# Designing a nanobody against ferrous iron transport protein A

The target was bacterial ferrous iron transport protein A.

Target sequence: MALHRFRRRSRAGSDRKCPPDKPNLTQAQIDRPVLITGIDSTDQEMIDFLFTLGCFAGETITLISILADNYIIHVKGARYSIDTDLAKAILI

Starting nanobody, numbered sequentially: EVQLVESGGGVVQPGGSLRLSCAASGFTIGKVIMYWYRQAAGIERELIASINRKSGKIYVDSVKGRFTISRDNSENTMYLQMNSLRAEDTGLYYCATSPSPSNPGDKVWGQGTLVTVSS

Backbone model:
């Protein structure tokens, strides 16, 4: 017979209220190069587009400016205008 | 076997418009990512626009709002509508595709079409 264990402390569901924050390009400081840590998307078309620009884990990207929901980025020697959905997929 | 042929380049005044065409053969244009690149004298080729298989589009900042990439799958042809042309848009324009986006060094290129913006 295993002895009954009791716990002196129980957690009211607070650990389920705080989902992980994954920093992405929309949270980057303007004009400060950052390393891409990954691509947060299951949409293969979006992943392929980002690969076209050279947006891979380990590459450096810089947010240059934000204009009317367009993120102007510098990556691999060029500046591109990407929308918010693409910017959110680039983890930093 | 895969071939891309650009056309529609020419001489145009600042503020003018041109429409470039990229006729593809040996593959289906709607099943790959297609690109427009531009090369000015003494400068590396730069990506200026791209269209994916679902008609999602990306532009380099300097052409956003002036250039429009599109394709016609029934003609197996991609287009670049260039409006409000400036002298700095002068260059050799290439279309390209990559058989695999994860291998970016494997692009297939056309021969290029020259655009000259001058008064």
């Amino acid at each position: 017979m295993a002895l009954h264990r009791f716990r002196r402390r129980s957690r009211a569901g607070s650990d389920r209220k705080c989902p992980p924050d994954k920093p992405n390009l929309t949270q980057a400081q303007i004009d400060r190069p950052v390393l891409i840590t990954g691509i947060d998307s299951t949409d293969q078309e979006m992943i392929d587009f980002l690969f076209t620009l050279g947006c891979f884990a380990g590459e450096t990207i810089t947010l240059i400016s934000i204009l009317a929901d367009n993120y102007i980025i510098h990556v691999k020697g060029a500046r591109y205008s990407i929308d918010t959905d693409l910017a959110k997929a680039i983890l930093i | 076997e895969v071939q891309l042929v650009e056309s529609g380049g020419g001489v145009v005044q600042p503020g003018g418009s041109l429409r470039l065409s990229c006729a593809a053969s040996g593959f289906t244009i709607g099943k790959v990512i297609m690109y427009w690149y531009r090369q000015a004298a003494g400068i590396e080729r730069e990506l200026i626009a791209s269209i994916n298989r679902k008609s999602g589009k990306i532009y380099v900042d300097s052409v956003k709002g002036r250039f429009t990439i599109s394709r016609d799958n029934s003609e197996n042809t991609m287009y670049l509508q260039m409006n409000s042309l400036r002298a700095e848009d002068t260059g050799l324009y290439y279309c390209a595709t990559s058989p695999s986006p994860s291998n970016p060094g494997d692009k297939v290129w056309g021969q290029g079409t020259l655009v000259t913006v001058s008064s």

All structures and effects on binding described here were computed, and none was measured.

## CDR2 and the neighbouring loops

Variant 1 made N52F+K57T+I58V in CDR2. The starting design, which was the incumbent (the best so far), had no reliable placement on the target, so its residues had no assignable contacts. The mutations were predicted to impair binding. The variant could not be placed reliably either, leaving the result unexplained.

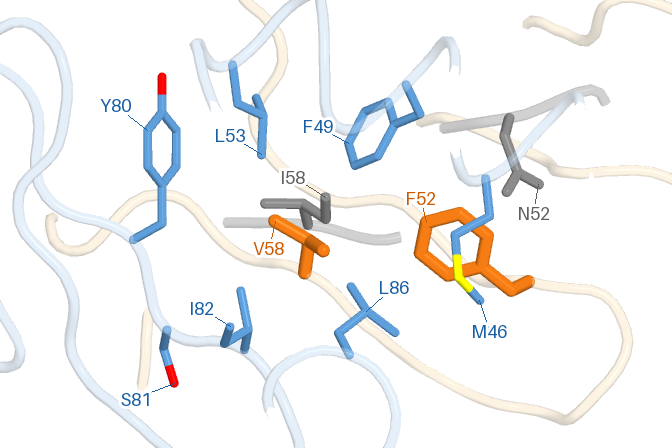
I58V and N52F with target Met46, Phe49, Ile82 and Leu86, showing old side chains in gray, new ones in orange and target residues in blue. Throughout, dashed lines are the polar contacts of just the one model drawn; the text goes by what most predictions agree on, which may be fewer bonds.

Variant 2, I33R+G56M, put a charge into CDR1 and a flexible hydrophobic side chain into CDR2. The pair was predicted to be harmful, and the binding mode stayed uncertain.

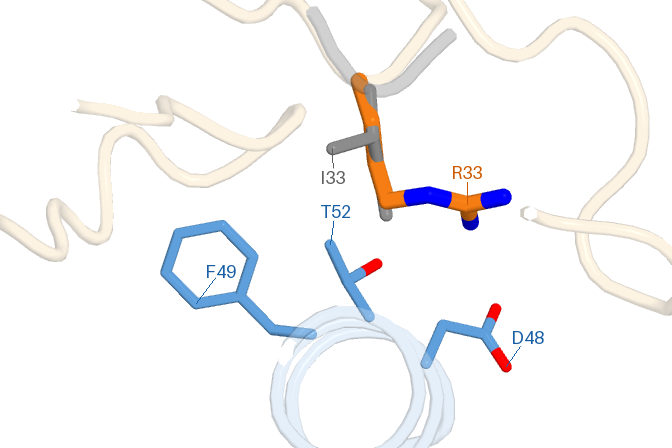
I33R with target Asp48, Phe49 and Thr52.

Variant 3, S50W+R53K, enlarged one CDR2 residue and exchanged another for a residue of like charge. This was predicted to impair binding, with no dependable contacts to suggest why.

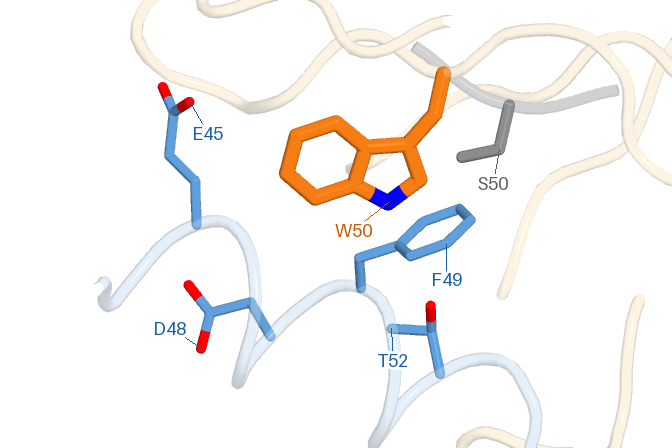
S50W with target Glu45, Asp48, Phe49 and Thr52.

Variant 4, N52D+S102G, added a negative charge to CDR2 and removed a side chain from CDR3. The change was predicted to be harmless but no help. The placement remained unsettled, and the incumbent stayed.

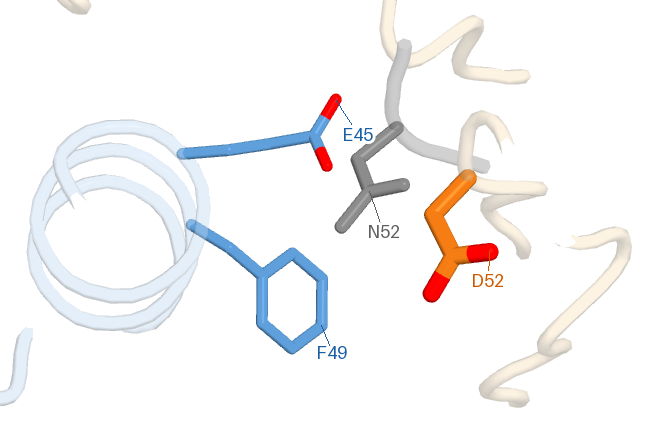
N52D with target Glu45 and Phe49.

Variant 5, I33W+S50W, placed bulky aromatic rings in both CDR1 and CDR2. Together they were predicted to be harmful, and no convincing complex emerged.

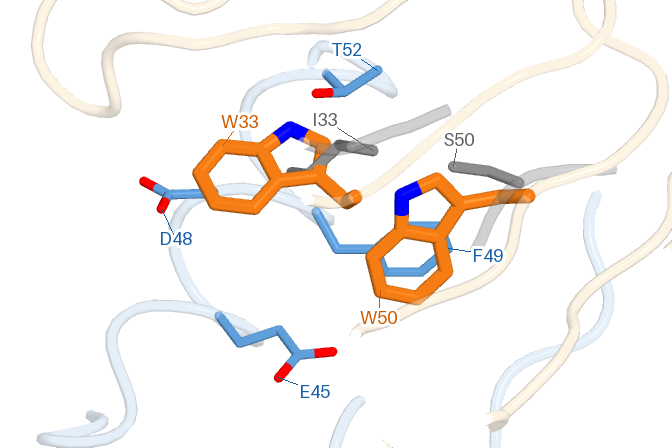
I33W and S50W with target Glu45, Asp48, Phe49 and Thr52.

Variant 6, N52F+S102D, paired an aromatic ring in CDR2 with an acid in CDR3. Binding was predicted to be impaired, again without an interface clear enough to interpret.

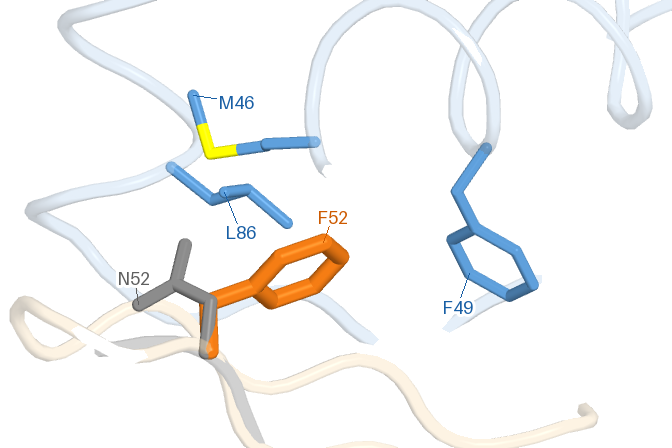
N52F with target Met46, Phe49 and Leu86, the old binder overlaid on the new pose.

Variant 7, N52F+R53K+G56R, confined its mutations to CDR2. It was predicted to improve binding greatly and became the incumbent. The nanobody now had a defined position, with its Phe52 against Glu45, Met46 and Phe49 on a target helix. Its Lys53 lay against target Glu45, joined to it by a backbone hydrogen bond, while its Arg56 formed a salt bridge with target Asp83 and rested on target Leu86.

An aromatic ring suits a patch of methionine and phenylalanine, and arginine can cover a leucine while pairing with an acid. N52F and R53K had both appeared in unfavourable variants, so Arg56, or the combination, probably made the difference. No mutation was tested alone.

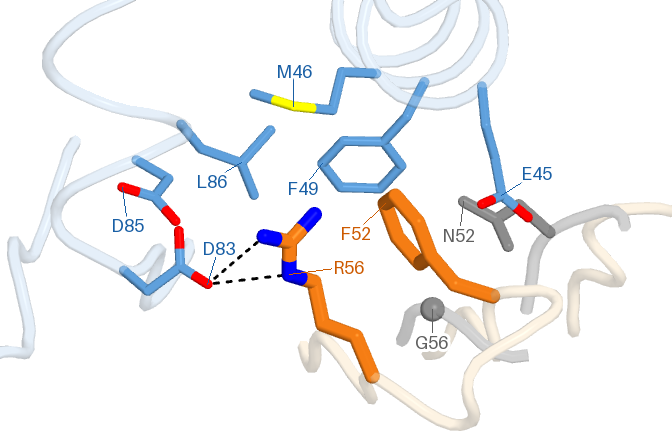
N52F and G56R with target Glu45, Met46, Phe49, Asp83, Asp85 and Leu86.

## Around target Glu45, Phe49 and Asp83

Variant 8 was F52N+S98A. The binder's Phe52 had touched target Glu45, Met46 and Phe49, whereas its Ser98 had no lasting contact. The pair was predicted to be very harmful, and the defined pose disappeared. Losing the ring was the likelier cause, since a small, polar asparagine covers a hydrophobic patch poorly. Keeping Lys53 and Arg56 was not enough to hold this binder in place.

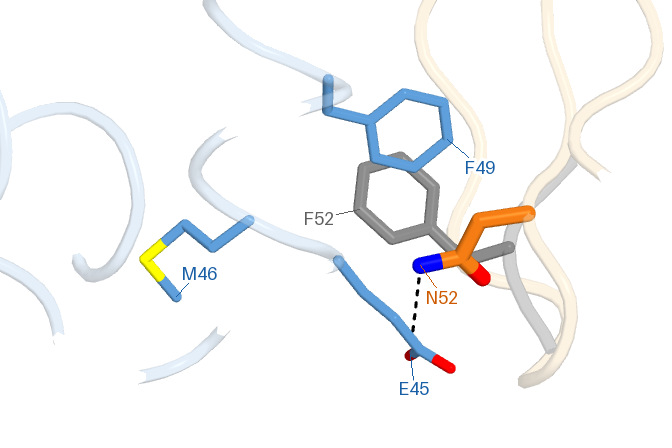
F52N with target Glu45, Met46 and Phe49.

Variant 9 made I33K+K53N+I58Y. In the incumbent, Ile33 met target Glu45 and Phe49, Lys53 held target Glu45, and Ile58 sat among target Phe49, Ile82 and Leu86. These mutations were predicted to impair binding severely, and no trustworthy pose remained. A charge beside target Phe49 or a crowding tyrosine could have been responsible, but neither could be separated from K53N.

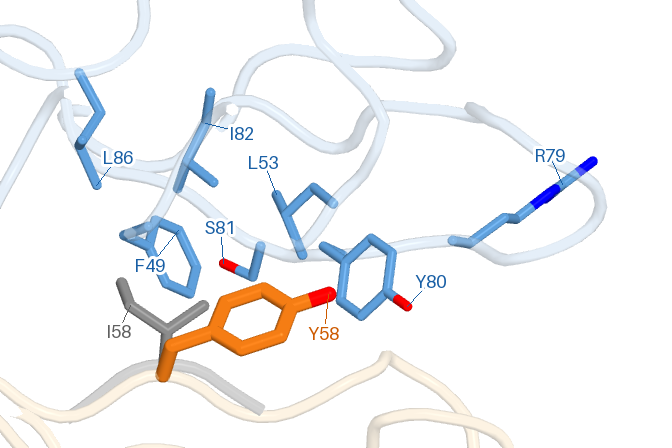
I58Y with target Phe49, Tyr80, Ile82 and Leu86, the variant overlaid on the earlier design's pose.

Variant 10 was S50A+R56F+S98Y. The binder's Ser50 had leaned on target Phe49, its Arg56 had engaged target Asp83 and Leu86, and its Ser98 had no regular partner. The set was predicted to be strongly harmful, and the binder's position became uncertain. Phenylalanine cannot form a salt bridge, which made R56F a plausible cause, though the other mutations may have contributed.

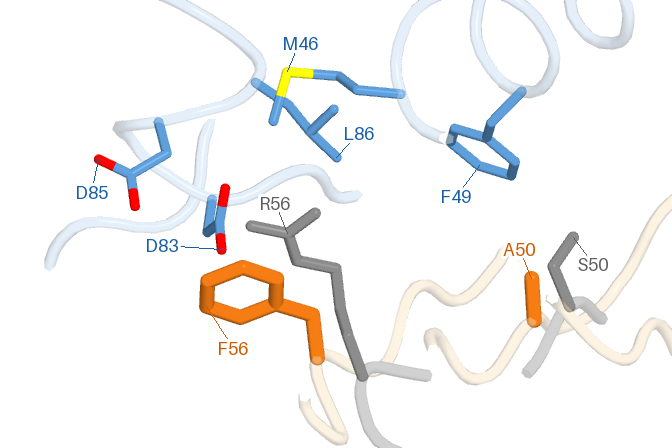
R56F and S50A with target Met46, Phe49, Asp83, Asp85 and Leu86.

## Binder position 58 and CDR3

Variant 11, I58V+G105L, shortened the isoleucine that touched target Phe49, Ile82 and Leu86, and replaced a CDR3 glycine that had no steady contact. It was predicted to be helpful, and both mutations were carried forward. The binder's Val58 kept only target Phe49, but its Leu105 reached target Phe51 and Phe56, and its Tyr35 settled against target Phe49. The new hydrophobic contact from CDR3 may have outweighed what valine gave up, or the smaller residue may have let the binder seat better.

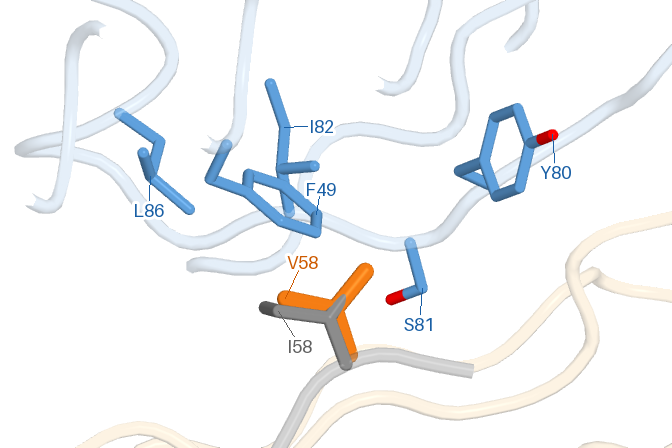
I58V with target Phe49, Tyr80, Ser81, Ile82 and Leu86.

Variant 12 made V58S+P101R. The binder's Val58 had rested on target Phe49, and its Pro101 had only grazed target Gln44 and Asp48. The pair was predicted to impair binding. The new Ser58 still touched target Phe49 and hydrogen-bonded to the backbone of target Ser81, while the new Arg101 lay against target Gln44. Elsewhere, binder Asp61 met target Ile72, and binder Tyr35 left target Phe49. The added contacts perhaps failed to repay the loss of valine's hydrophobic surface or proline's rigidity.

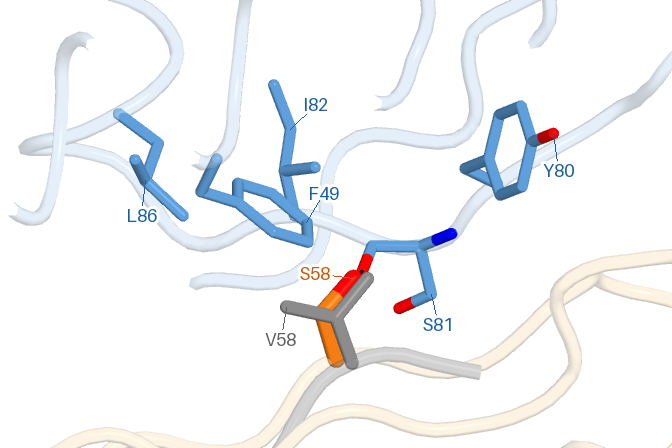
V58S with target Phe49, Tyr80, Ser81, Ile82 and Leu86.

## Near target Glu45 and Thr52

Variant 13, I33L+N103R, changed a CDR1 isoleucine lying on target Glu45 and Phe49, and a CDR3 asparagine with no consistent contact. Binding was predicted to improve, making this the incumbent. The binder's Leu33 kept the same partners, its Arg103 found no stable one, and its Tyr35 lost contact with target Phe49. The contacts did not explain the gain. Leucine may have fitted better, or the added positive charge may have suited this acidic face of the target.

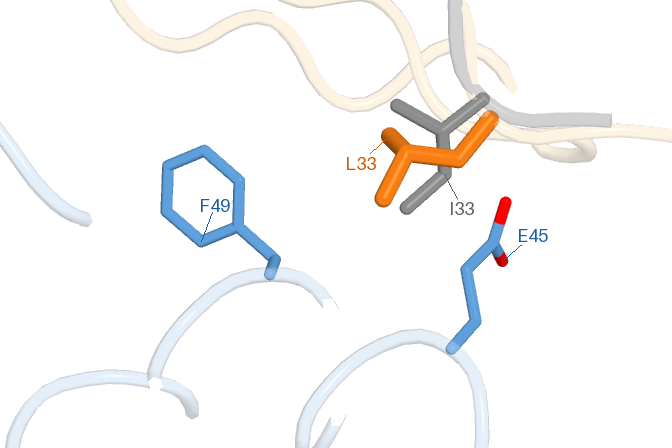
I33L with target Glu45 and Phe49.

Variant 14 was K53R+S102D. The binder's Lys53 had packed against target Glu45 and shared a backbone hydrogen bond with it, while its Ser102 had no persistent contact. The mutations were predicted to be harmless but brought no gain, so they were not kept. The new Arg53 preserved those interactions and added a salt bridge to target Glu45, but binder Lys107 lost its hydrogen bond to target Thr52. The effects may have cancelled, or both may have been small.

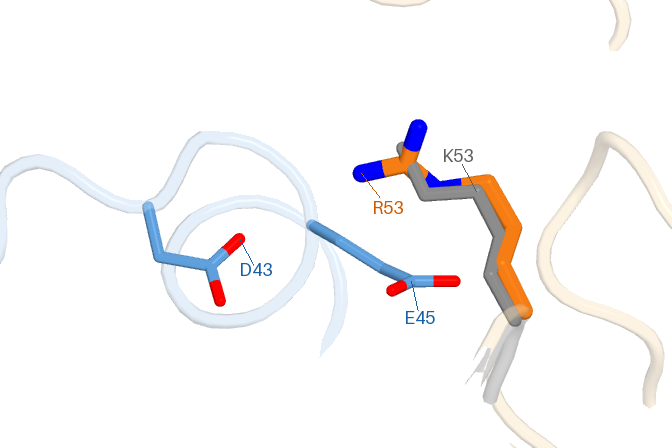
K53R with target Asp43 and Glu45.

Variant 15, K53R+P99L+K107F, altered the same lysine at target Glu45, a proline without a steady partner, and the lysine bonded to target Thr52. It was predicted to leave binding about unchanged, and the incumbent stood. The binder's Arg53 again formed the salt bridge, its Leu99 made no lasting contact, and its Phe107 merely brushed target Thr52. Both of these variants traded a hydrogen bond for a salt bridge, so the worth of each remained unknown.

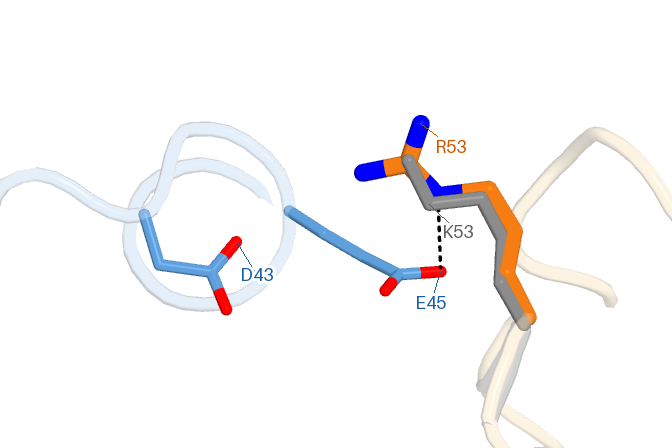
K53R with target Asp43 and Glu45.

## Between target Phe49 and Leu86

Variant 16 made F52I+R56F. In the incumbent, Phe52 now touched target Glu45, Met46, Phe49 and Leu86, and Arg56 lay on target Leu86 while forming salt bridges with target Asp83 and Asp85. The pair was predicted to be very harmful, and the binder could no longer be placed with confidence. Hydrophobicity alone seemed insufficient here: isoleucine lacks the ring's broad face, and phenylalanine lacks arginine's charge.

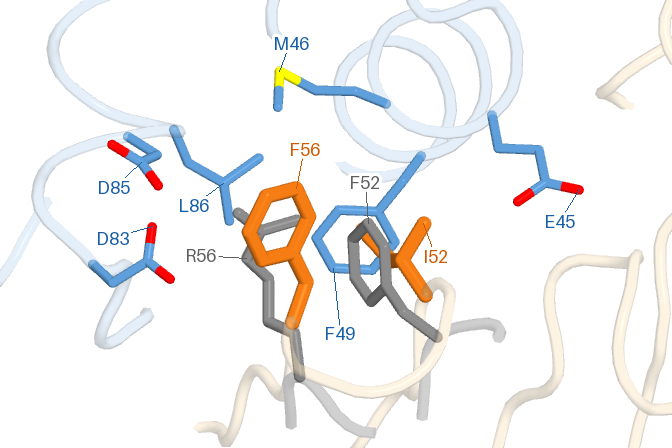
R56F and F52I with target Glu45, Met46, Phe49, Asp83, Asp85 and Leu86.

Variant 17, R56I+V58L, replaced that salt-bridging arginine and enlarged the valine on target Phe49. It was predicted to impair binding greatly. The nanobody took a different pose, with its Ile56 on target Met46 and Phe49 and its Leu58 on target Phe49, Ile82, Asp83 and Leu86. Losing the charged anchor probably let it shift, although the larger leucine could also have played a part.

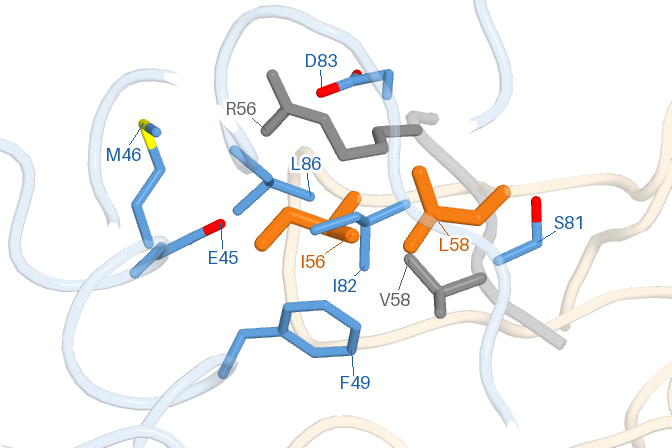
V58L and R56I with target Met46, Phe49, Ile82, Asp83 and Leu86.

## The whole interface

The best design overall was variant 13, which carried I33L+N52F+R53K+G56R+I58V+N103R+G105L. It had a confidently modelled interface and was predicted to bind far better than the start.

Final sequence: EVQLVESGGGVVQPGGSLRLSCAASGFTIGKVLMYWYRQAAGIERELIASIFKKSRKVYVDSVKGRFTISRDNSENTMYLQMNSLRAEDTGLYYCATSPSPSRPLDKVWGQGTLVTVSS

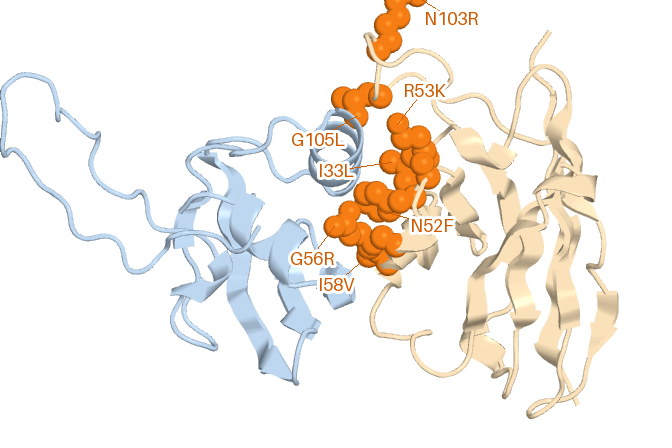
The final complex, with the target in pale blue, the binder in pale orange and side chains that differ from the start as orange spheres.

The predictions favoured a binder that covered the target's hydrophobic patch at Met46, Phe49 and Leu86 while pairing with the acids beside it. That meant an aromatic phenylalanine at binder position 52 together with a long, positive arginine at 56, reaching target Asp83 and Asp85. Around target Phe49 they favoured modest aliphatic side chains, leucine at binder position 33 and valine at 58, with another leucine at 105 extending to target Phe51. Binder position 53 accepted lysine or arginine beside target Glu45.

Unchanged residues completed the interface. The binder's Tyr35 and Lys107 hydrogen-bonded to target Thr52, its Tyr59 and Asp61 made backbone hydrogen bonds with target strand residues Ser81 and Arg79 respectively, and its Leu47 and Val60 lay against target Tyr80.

Because mutations always came in groups, the preferences at single positions were inferences. The predictions argued most strongly against giving up the binder's ring at 52 or its charge at 56, and more tentatively against a positive charge at 33, tryptophan at 33 or 50, and serine or a bulky tyrosine at 58.